Mutating an antibody Fv against an Arthrobacter acylphosphatase

The target is an acylphosphatase from an unclassified Arthrobacter.

Target sequence: MAGHDGSASDSVRLDARVFGVVQGVGFRFWTMGKAEELGLTGEVKNLDDGSVAVVAEGPEPQVRDLLDWLNSGRTPGRVERVDNELSAAEGRFRGFNAR

Starting Fv, numbered sequentially along each chain: VH: EVQLQQSGPELVKPGASVKMSCKASGYTFTLYIMHWVKQKPGQGLEWIGYILPNNDYTKYNEKFKGKATLTSDKSSSTAYMELSSLTSEDSAVYYCARHDDFQYWGQGTLVTVSA VL: DIVMTQSPATLSVTPGDRVSLSCRASQSVSYFLHWYRQKSHESPRLLIKYLSERESGIPSRFSGSGSGSDFTLSINSVEPEDVGVYYCQNVYRFRFTFGSGTKLEIK

Modelled complex:
Amino acid sequence: MAGHDGSASDSVRLDARVFGVVQGVGFRFWTMGKAEELGLTGEVKNLDDGSVAVVAEGPEPQVRDLLDWLNSGRTPGRVERVDNELSAAEGRFRGFNAR
Amino acid sequence: EVQLQQSGPELVKPGASVKMSCKASGYTFTLYIMHWVKQKPGQGLEWIGYILPNNDYTKYNEKFKGKATLTSDKSSSTAYMELSSLTSEDSAVYYCARHDDFQYWGQGTLVTVSA
Amino acid sequence: DIVMTQSPATLSVTPGDRVSLSCRASQSVSYFLHWYRQKSHESPRLLIKYLSERESGIPSRFSGSGSGSDFTLSINSVEPEDVGVYYCQNVYRFRFTFGSGTKLEIK
């Protein structure tokens, strides 16, 4: 059961902050769907300033695919900027959730 | 109040094309995904595809690629679906639906394909 | 493609009954499942989204449960206005597949 995913070398964490018209437009729903498609764990959360925080963990190619999608123009609403940082995965998520 | 008003019923011949509309009001049209759904008489619901009106990005159920074409007009807040090469299998009610945290559906457009 | 199978096809009940409508997916859809009711000559209406989240304005007698590939819509005490066809819908990985439907009738 102890798998390769317990080590830091294959899993990364994306912390992204998505700015634009991104609340109340279905953005969190579509982000959850994309993350689940890519097999990622994490969460998407509306923030008080109108931005959306996205935390995603998993293999680096799939995490980068999610980041590319956030910038792709293929999301609901209108994404104007995505600030982001990649780091080693912490392994604390059990699925992908919205809040 | 969010409303999706669809165009009226269509009676068309096999082999022809038909283009139907879904006019949105009560919200900012370009911010929300618009889905299209087929329902044959007495049968269930079948997803056709969606359009993102902001940039006209579309995604289709593979079954409907080549059959359905989704477009939109930002200036009139209207989504369109064109069905081509009609056969009797295309006789159905077609719905538009806005898919987000709230689900709003149009009233449906009946298409009847008859020789 | 993911096949969504609903059972029973038709359910005849008496007002006040507790009922359960089953929806099974051919593959796991995680919690990405919605429930709708369609009354005769009307558009579908969303009841439950994301497995168990009741849509605004939907009476508390409706609830959703299950996981992965086996899902249930429960109605604690059926009312006459609940007559209609109930559909589950998979929305996992942008595959918007509806179930076969369960017709709910009042005896």

However plausible they look, the structures and binding effects here are all computed, not measured.

Trial 1 is light S30G, following which the target is predicted to be bound worse than by the starting design, so the start remains the incumbent. The serine only grazes target E36, and glycine makes no lasting contact. So small a loss hardly explains the result, though glycine may also loosen the loop.

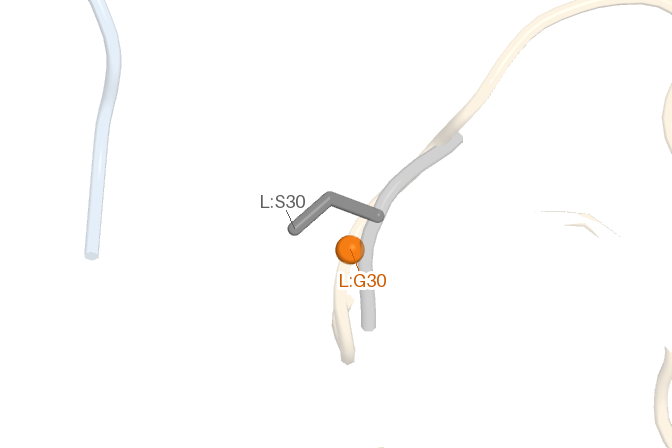
Light S30G, old binder overlaid on the new pose, with the old side chain gray, the new residue orange and no target residue (otherwise blue) near enough to draw. The close-ups each come from a single predicted structure, whose polar contacts are dashed; the text goes by what most predictions agree on, which may be fewer bonds.

Trial 2 combines heavy L31F/L52I/Y57A with light Y50F, and the predicted binding outlook is strongly negative. In the incumbent, heavy L31 lies against target V21, V25 and G77, heavy L52 and Y57 both meet target R74, and light Y50 meets target F29. The variant cannot be placed reliably on the target, and no single mutation can be blamed.

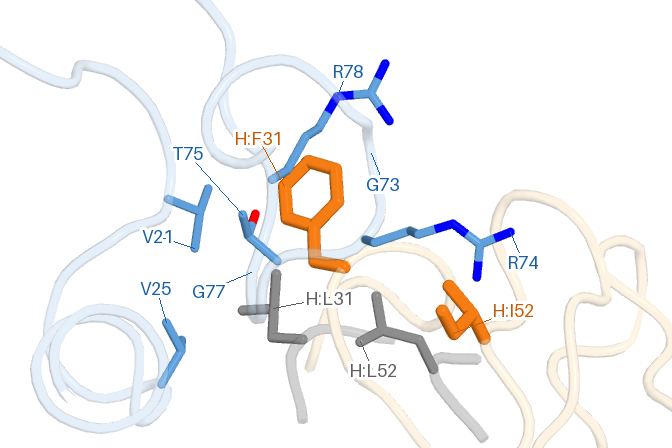
Heavy L31F/L52I near target V21, V25, R74, T75 and G77.

Trial 3 is heavy I33Y, and its computed consequence for complex formation is a gain. This CDR-H1 tyrosine keeps the isoleucine's packing against target W30 and P76 and adds a hydrogen bond to the backbone of target R74. Elsewhere, light Y92 gains a hydrogen bond to target E36. The site probably suits a ring that covers nonpolar surface and ends in a polar group. Heavy I33Y is carried forward.

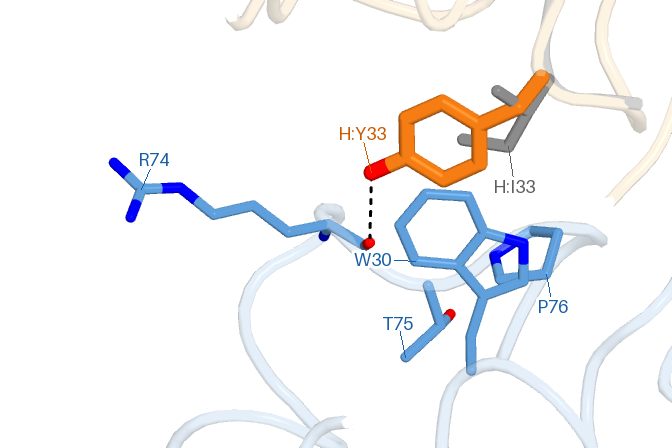
Heavy I33Y with target W30, R74, T75 and P76.

Bearing heavy Y33I and light F94E in trial 4, the binder is predicted to bind far less strongly than the incumbent. No dependable pose emerges. The reversion undoes the previous gain, while glutamate puts a charge where light F94 covers target W30, G33 and K34. Burying that carboxylate is plausibly costly, even with a lysine nearby.

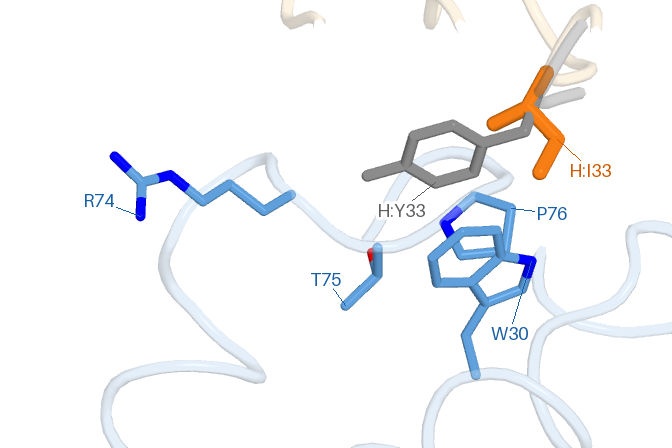
Heavy Y33I, overlaid on the earlier design's pose, with target W30, R74, T75 and P76.

Following heavy L31A and light V91I in trial 5, modelled binding is far worse than the incumbent's. Alanine keeps the backbone hydrogen bond to target G77 but gives up the leucine's packing against target V21, V25 and G77. Light I91 still meets target F29. Elsewhere, heavy D100 settles against target G26 and light R93 loses its packing with target E36. The uncovered hydrophobic patch is the likelier cause, but neither mutation is tested alone.

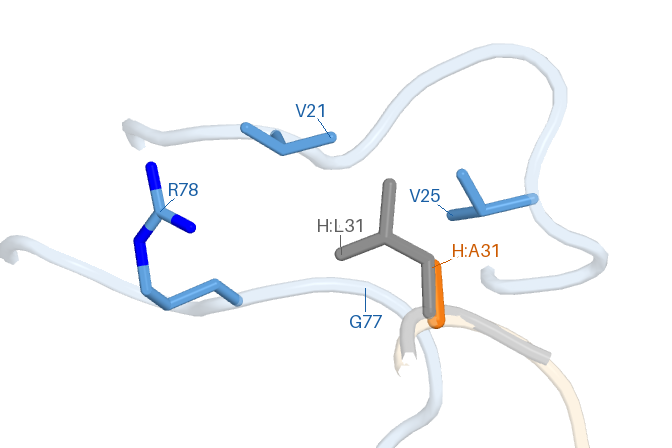
Heavy L31A with target V21, V25, G77 and R78.

For trial 6, heavy L31D/D100E with light R93I/F94D, the computed outlook is very unfavorable. Aspartates replace two hydrophobic contact residues, isoleucine replaces an arginine that hydrogen bonds to the backbone of target E36, and heavy D100, which skims target G26, is lengthened. Added negative charge probably suits neither the nonpolar patches nor target E36 and E37, but the pose is too uncertain to check.

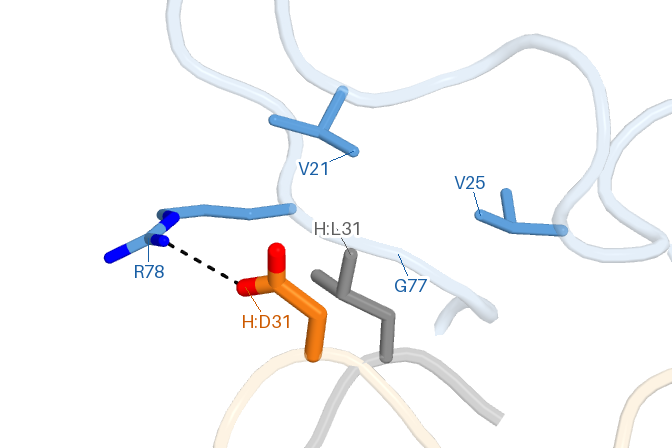
Heavy L31D beside target V21, V25, G77 and R78.

Trial 7 is heavy Y32R, and the predicted consequence for binding is a loss. Arginine preserves the hydrogen bond to the backbone of target G24 and the contact with target V25, but no longer packs against that glycine. Heavy D100 gains contact with target G26. A flat ring probably covers the exposed glycine backbone better than a flexible, charged chain does.

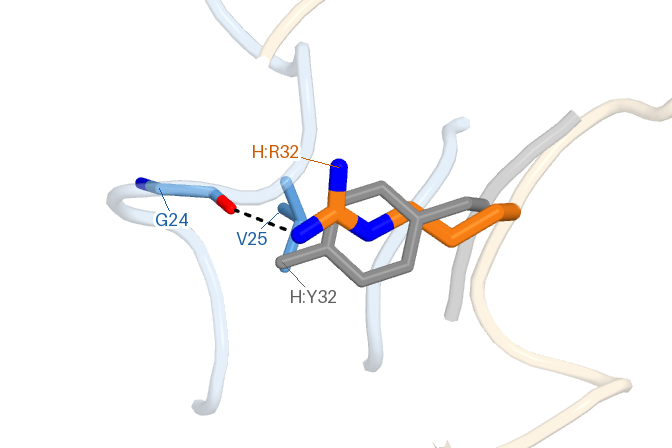
Heavy Y32R with target G24 and V25.

Bearing light L51I/F94M in trial 8, the binder is expected to bind far more strongly. Light position 51 has no persistent target contact before or after, and light M94 in CDR-L3 touches target W30, G33 and K34 just as phenylalanine does, so the contacts don't explain the gain. Flexible methionine may fit that surface more closely, or isoleucine may adjust CDR-L2. Both mutations enter the incumbent.

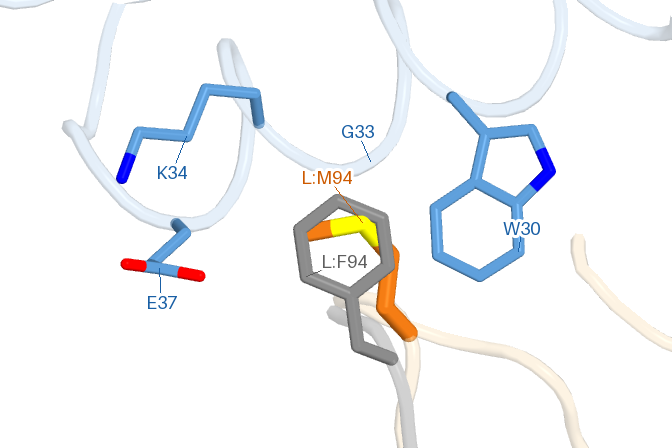
Light F94M with target W30, G33, K34 and E37.

Trial 9 makes heavy Y50L and light F32M/R93K/F96Y, after which the target is predicted to be bound far worse. Heavy L50 hardly reaches target W30, light Y96 loses target F29, and light K93 and Y92 both lose their hydrogen bonds and packing with target E36. In return, light M32 adds contact with target F29 and light S30 bonds to target E36. The scattered losses seem to outweigh those additions.

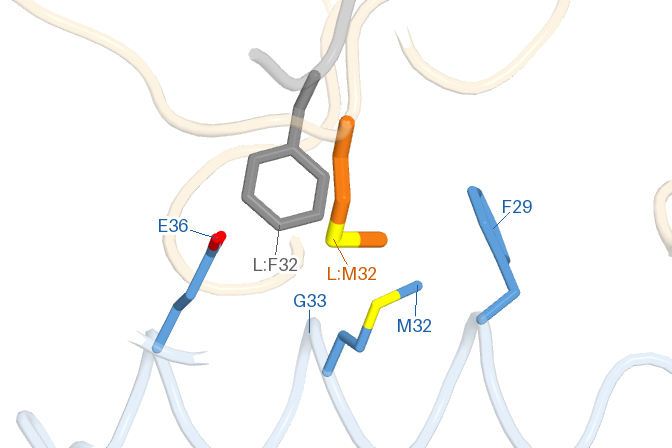
Light F32M with target F29, M32, G33 and E36.

Trial 10 is light Y50P, with a strongly negative predicted outlook. The CDR-L2 tyrosine rests against target F29, whereas proline makes no stable contact. Losing an aromatic partner for that phenylalanine is the simplest explanation, and proline may also distort the loop.

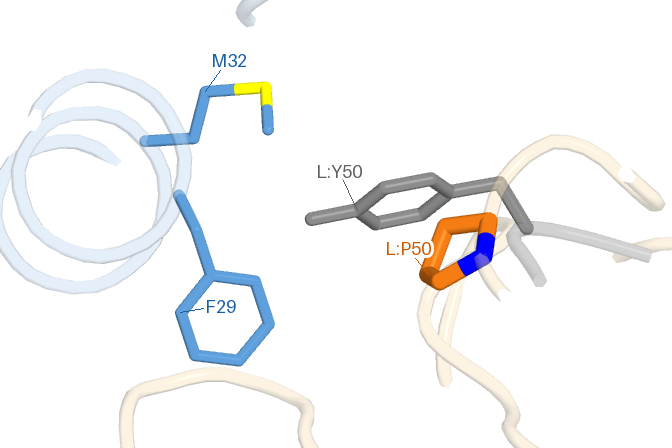
Light Y50P with target F29 and M32.

Trial 11 is heavy Y33D, and its modelled effect on complex formation is a large loss. The variant has no trustworthy pose. Aspartate is probably too short to reproduce the tyrosine's bond to the target R74 backbone, and too polar to sit comfortably against target W30 and P76.

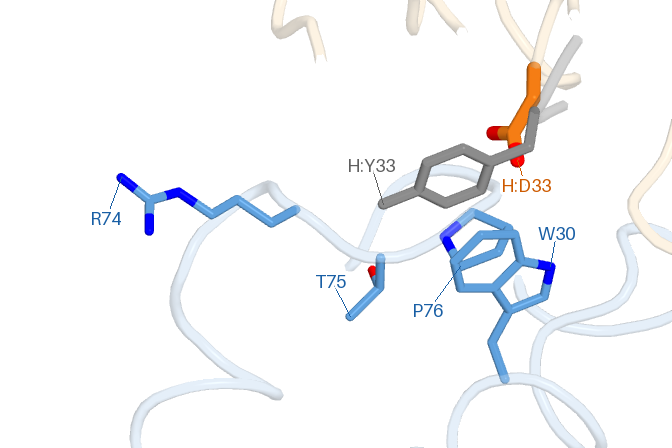
Heavy Y33D with target W30, R74, T75 and P76.

Carrying heavy Y50F and light Y92K in trial 12, the binder is predicted to hold the target much less tightly. Heavy F50 still contacts target W30. Light K92, however, only brushes target E36, where the tyrosine both packs and hydrogen bonds. A positive charge near a glutamate does not guarantee a salt bridge, although the missing heavy Y50 hydroxyl could also contribute to the loss.

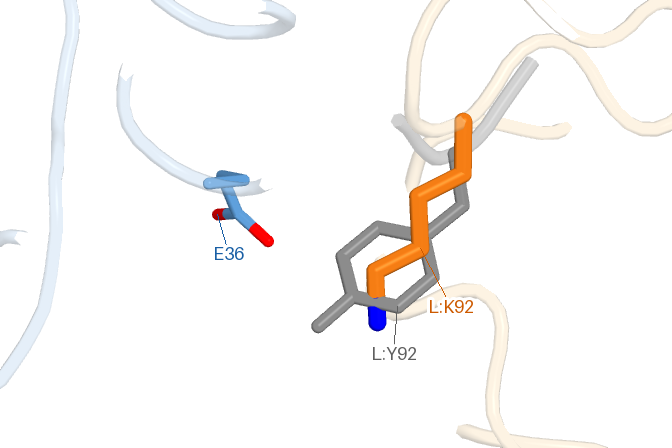
Light Y92K with target E36.

Following heavy F102D and light V29I/F32R/V91I in trial 13, the target is predicted to be bound better than by the incumbent. Light R32 in CDR-L1 keeps the contact with target M32 and adds packing and a salt bridge with target E36. Light I91 stays against target F29, while heavy D102 and light I29 make no sustained contact. Light Y92 loses its hydrogen bond to target E36, but light R93 gains one through its backbone. Heavy Y33 and D100 add packing with target R74 and F29, respectively. The salt bridge is an appealing explanation, though it is not isolated. All four mutations are carried forward.

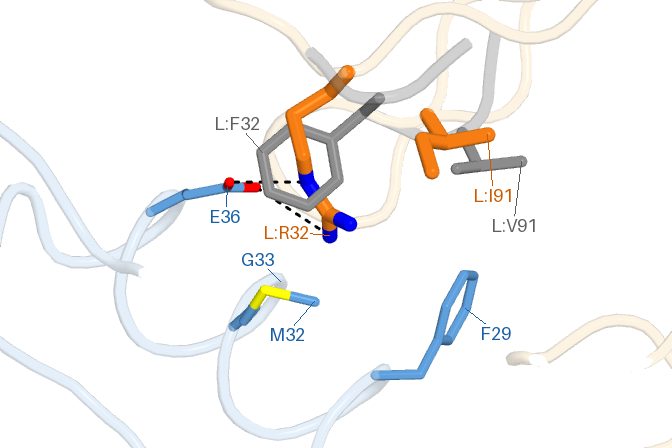
Light F32R/V91I with target F29, M32, G33 and E36.

Trial 14 is heavy Y33F/Y50G/L52M/D100S, and the computed outlook is far poorer than the incumbent's. Heavy F33 keeps target W30 but loses target R74 and P76, including the hydrogen bond, and heavy G50 loses target W30. Heavy M52 shifts from target R74 to P76, and heavy S100 from target G26 and F29 to V25. Even the unchanged heavy L31 and Y32 lose hold of target V25 and G24, respectively, suggesting that the heavy chain sits differently.

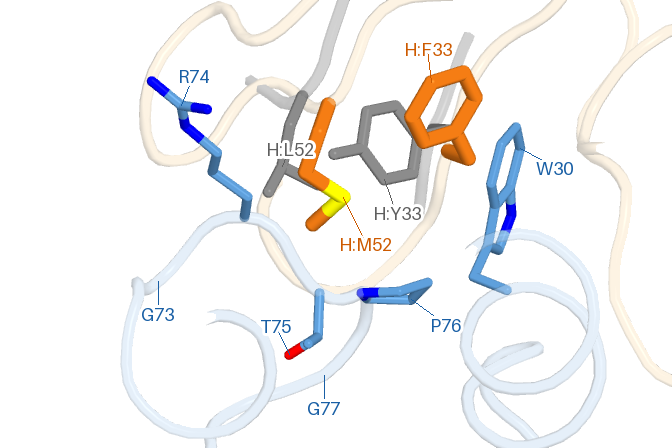
Heavy Y33F/L52M near target W30, R74, T75 and P76.

Trial 15 pairs heavy Y33R with light F96L, and the predicted consequence is a large loss of binding. Both mutations remove rings that lie against target W30, and light F96 also contacts target F29. The new arginine may additionally be repelled by target R74, but without a reliable pose this is conjecture.

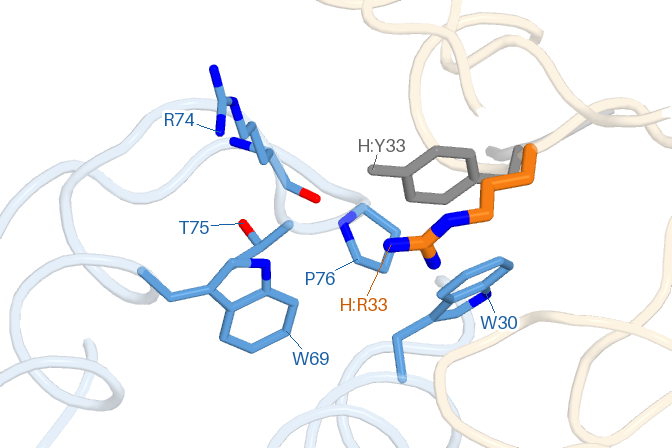
Heavy Y33R, overlaid on the earlier design's pose, near target W30, W69, R74 and P76.

Bearing heavy D101T in trial 16, the binder is expected to bind less strongly. The CDR-H3 aspartate makes only glancing contact with target G26, R28 and F29, and threonine keeps none of it. The acid may contribute a longer-range attraction to target R28 or help shape the loop.

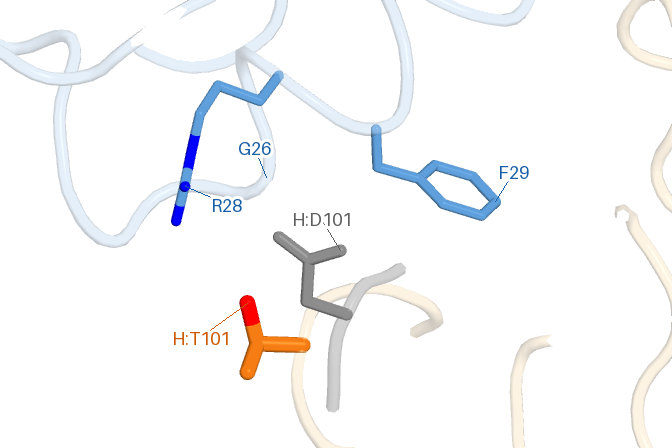
Heavy D101T with target G26, R28 and F29.

Following heavy Y50F/Y57M in trial 17, predicted binding is far worse than the incumbent's. Heavy M57 still meets target R74, but heavy F50 loses target W30 and heavy Y33 loses its packing with target R74. Because heavy F50 keeps its contact in trial 12, the effect of removing that hydroxyl seems to depend on the surrounding residues.

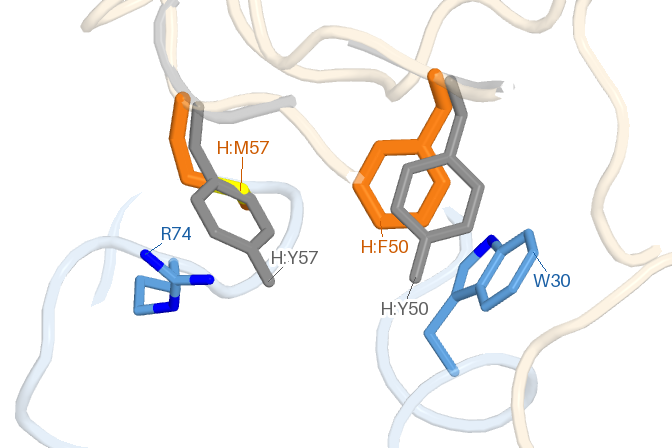
Heavy Y50F/Y57M with target W30 and R74.

The best design overall comes from trial 13 and carries heavy I33Y/F102D and light V29I/F32R/L51I/V91I/F94M. It is predicted to bind far better than the start, and its interface is modelled with confidence.

Its sequence: VH: EVQLQQSGPELVKPGASVKMSCKASGYTFTLYYMHWVKQKPGQGLEWIGYILPNNDYTKYNEKFKGKATLTSDKSSSTAYMELSSLTSEDSAVYYCARHDDDQYWGQGTLVTVSA VL: DIVMTQSPATLSVTPGDRVSLSCRASQSISYRLHWYRQKSHESPRLLIKYISERESGIPSRFSGSGSGSDFTLSINSVEPEDVGVYYCQNIYRMRFTFGSGTKLEIK

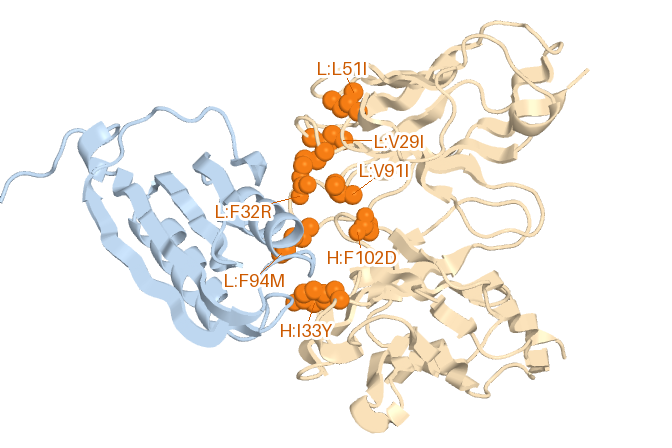
The whole final complex, target pale blue and binder pale orange, with side chains that differ from the start as orange spheres.

The predictions favor a binder that surrounds target F29 and W30, on a helix, with aromatic and hydrophobic side chains. Heavy Y33 and Y50 and light M94 and F96 cover the tryptophan, while light I91 and F96 meet the phenylalanine. Tyrosine at heavy 33 is the best-supported choice, since it wins on its own and combines packing with a hydrogen bond to the target backbone. Methionine is favored at light 94, with the caveat that it arrives together with light L51I.

Around that core, the predictions favor leucine at heavy 31 and tyrosine at heavy 32 against the target loops bearing G24, V25 and G77, with heavy L52 and Y57 retained beside target R74. At the acidic edge formed by target E36 and E37, they favor arginines at light 32 and 93 alongside light Y92, though that evidence comes from combined mutations.

They disfavor charged residues at heavy 32 and 33 and proline at light 50. Combinations that put acids at heavy 31 or light 94, replace heavy Y50, or put lysine at light 92 or 93 also fare badly. Even light S30 and heavy D101 look worth keeping, since replacing either lowers predicted binding despite their faint contact with the target.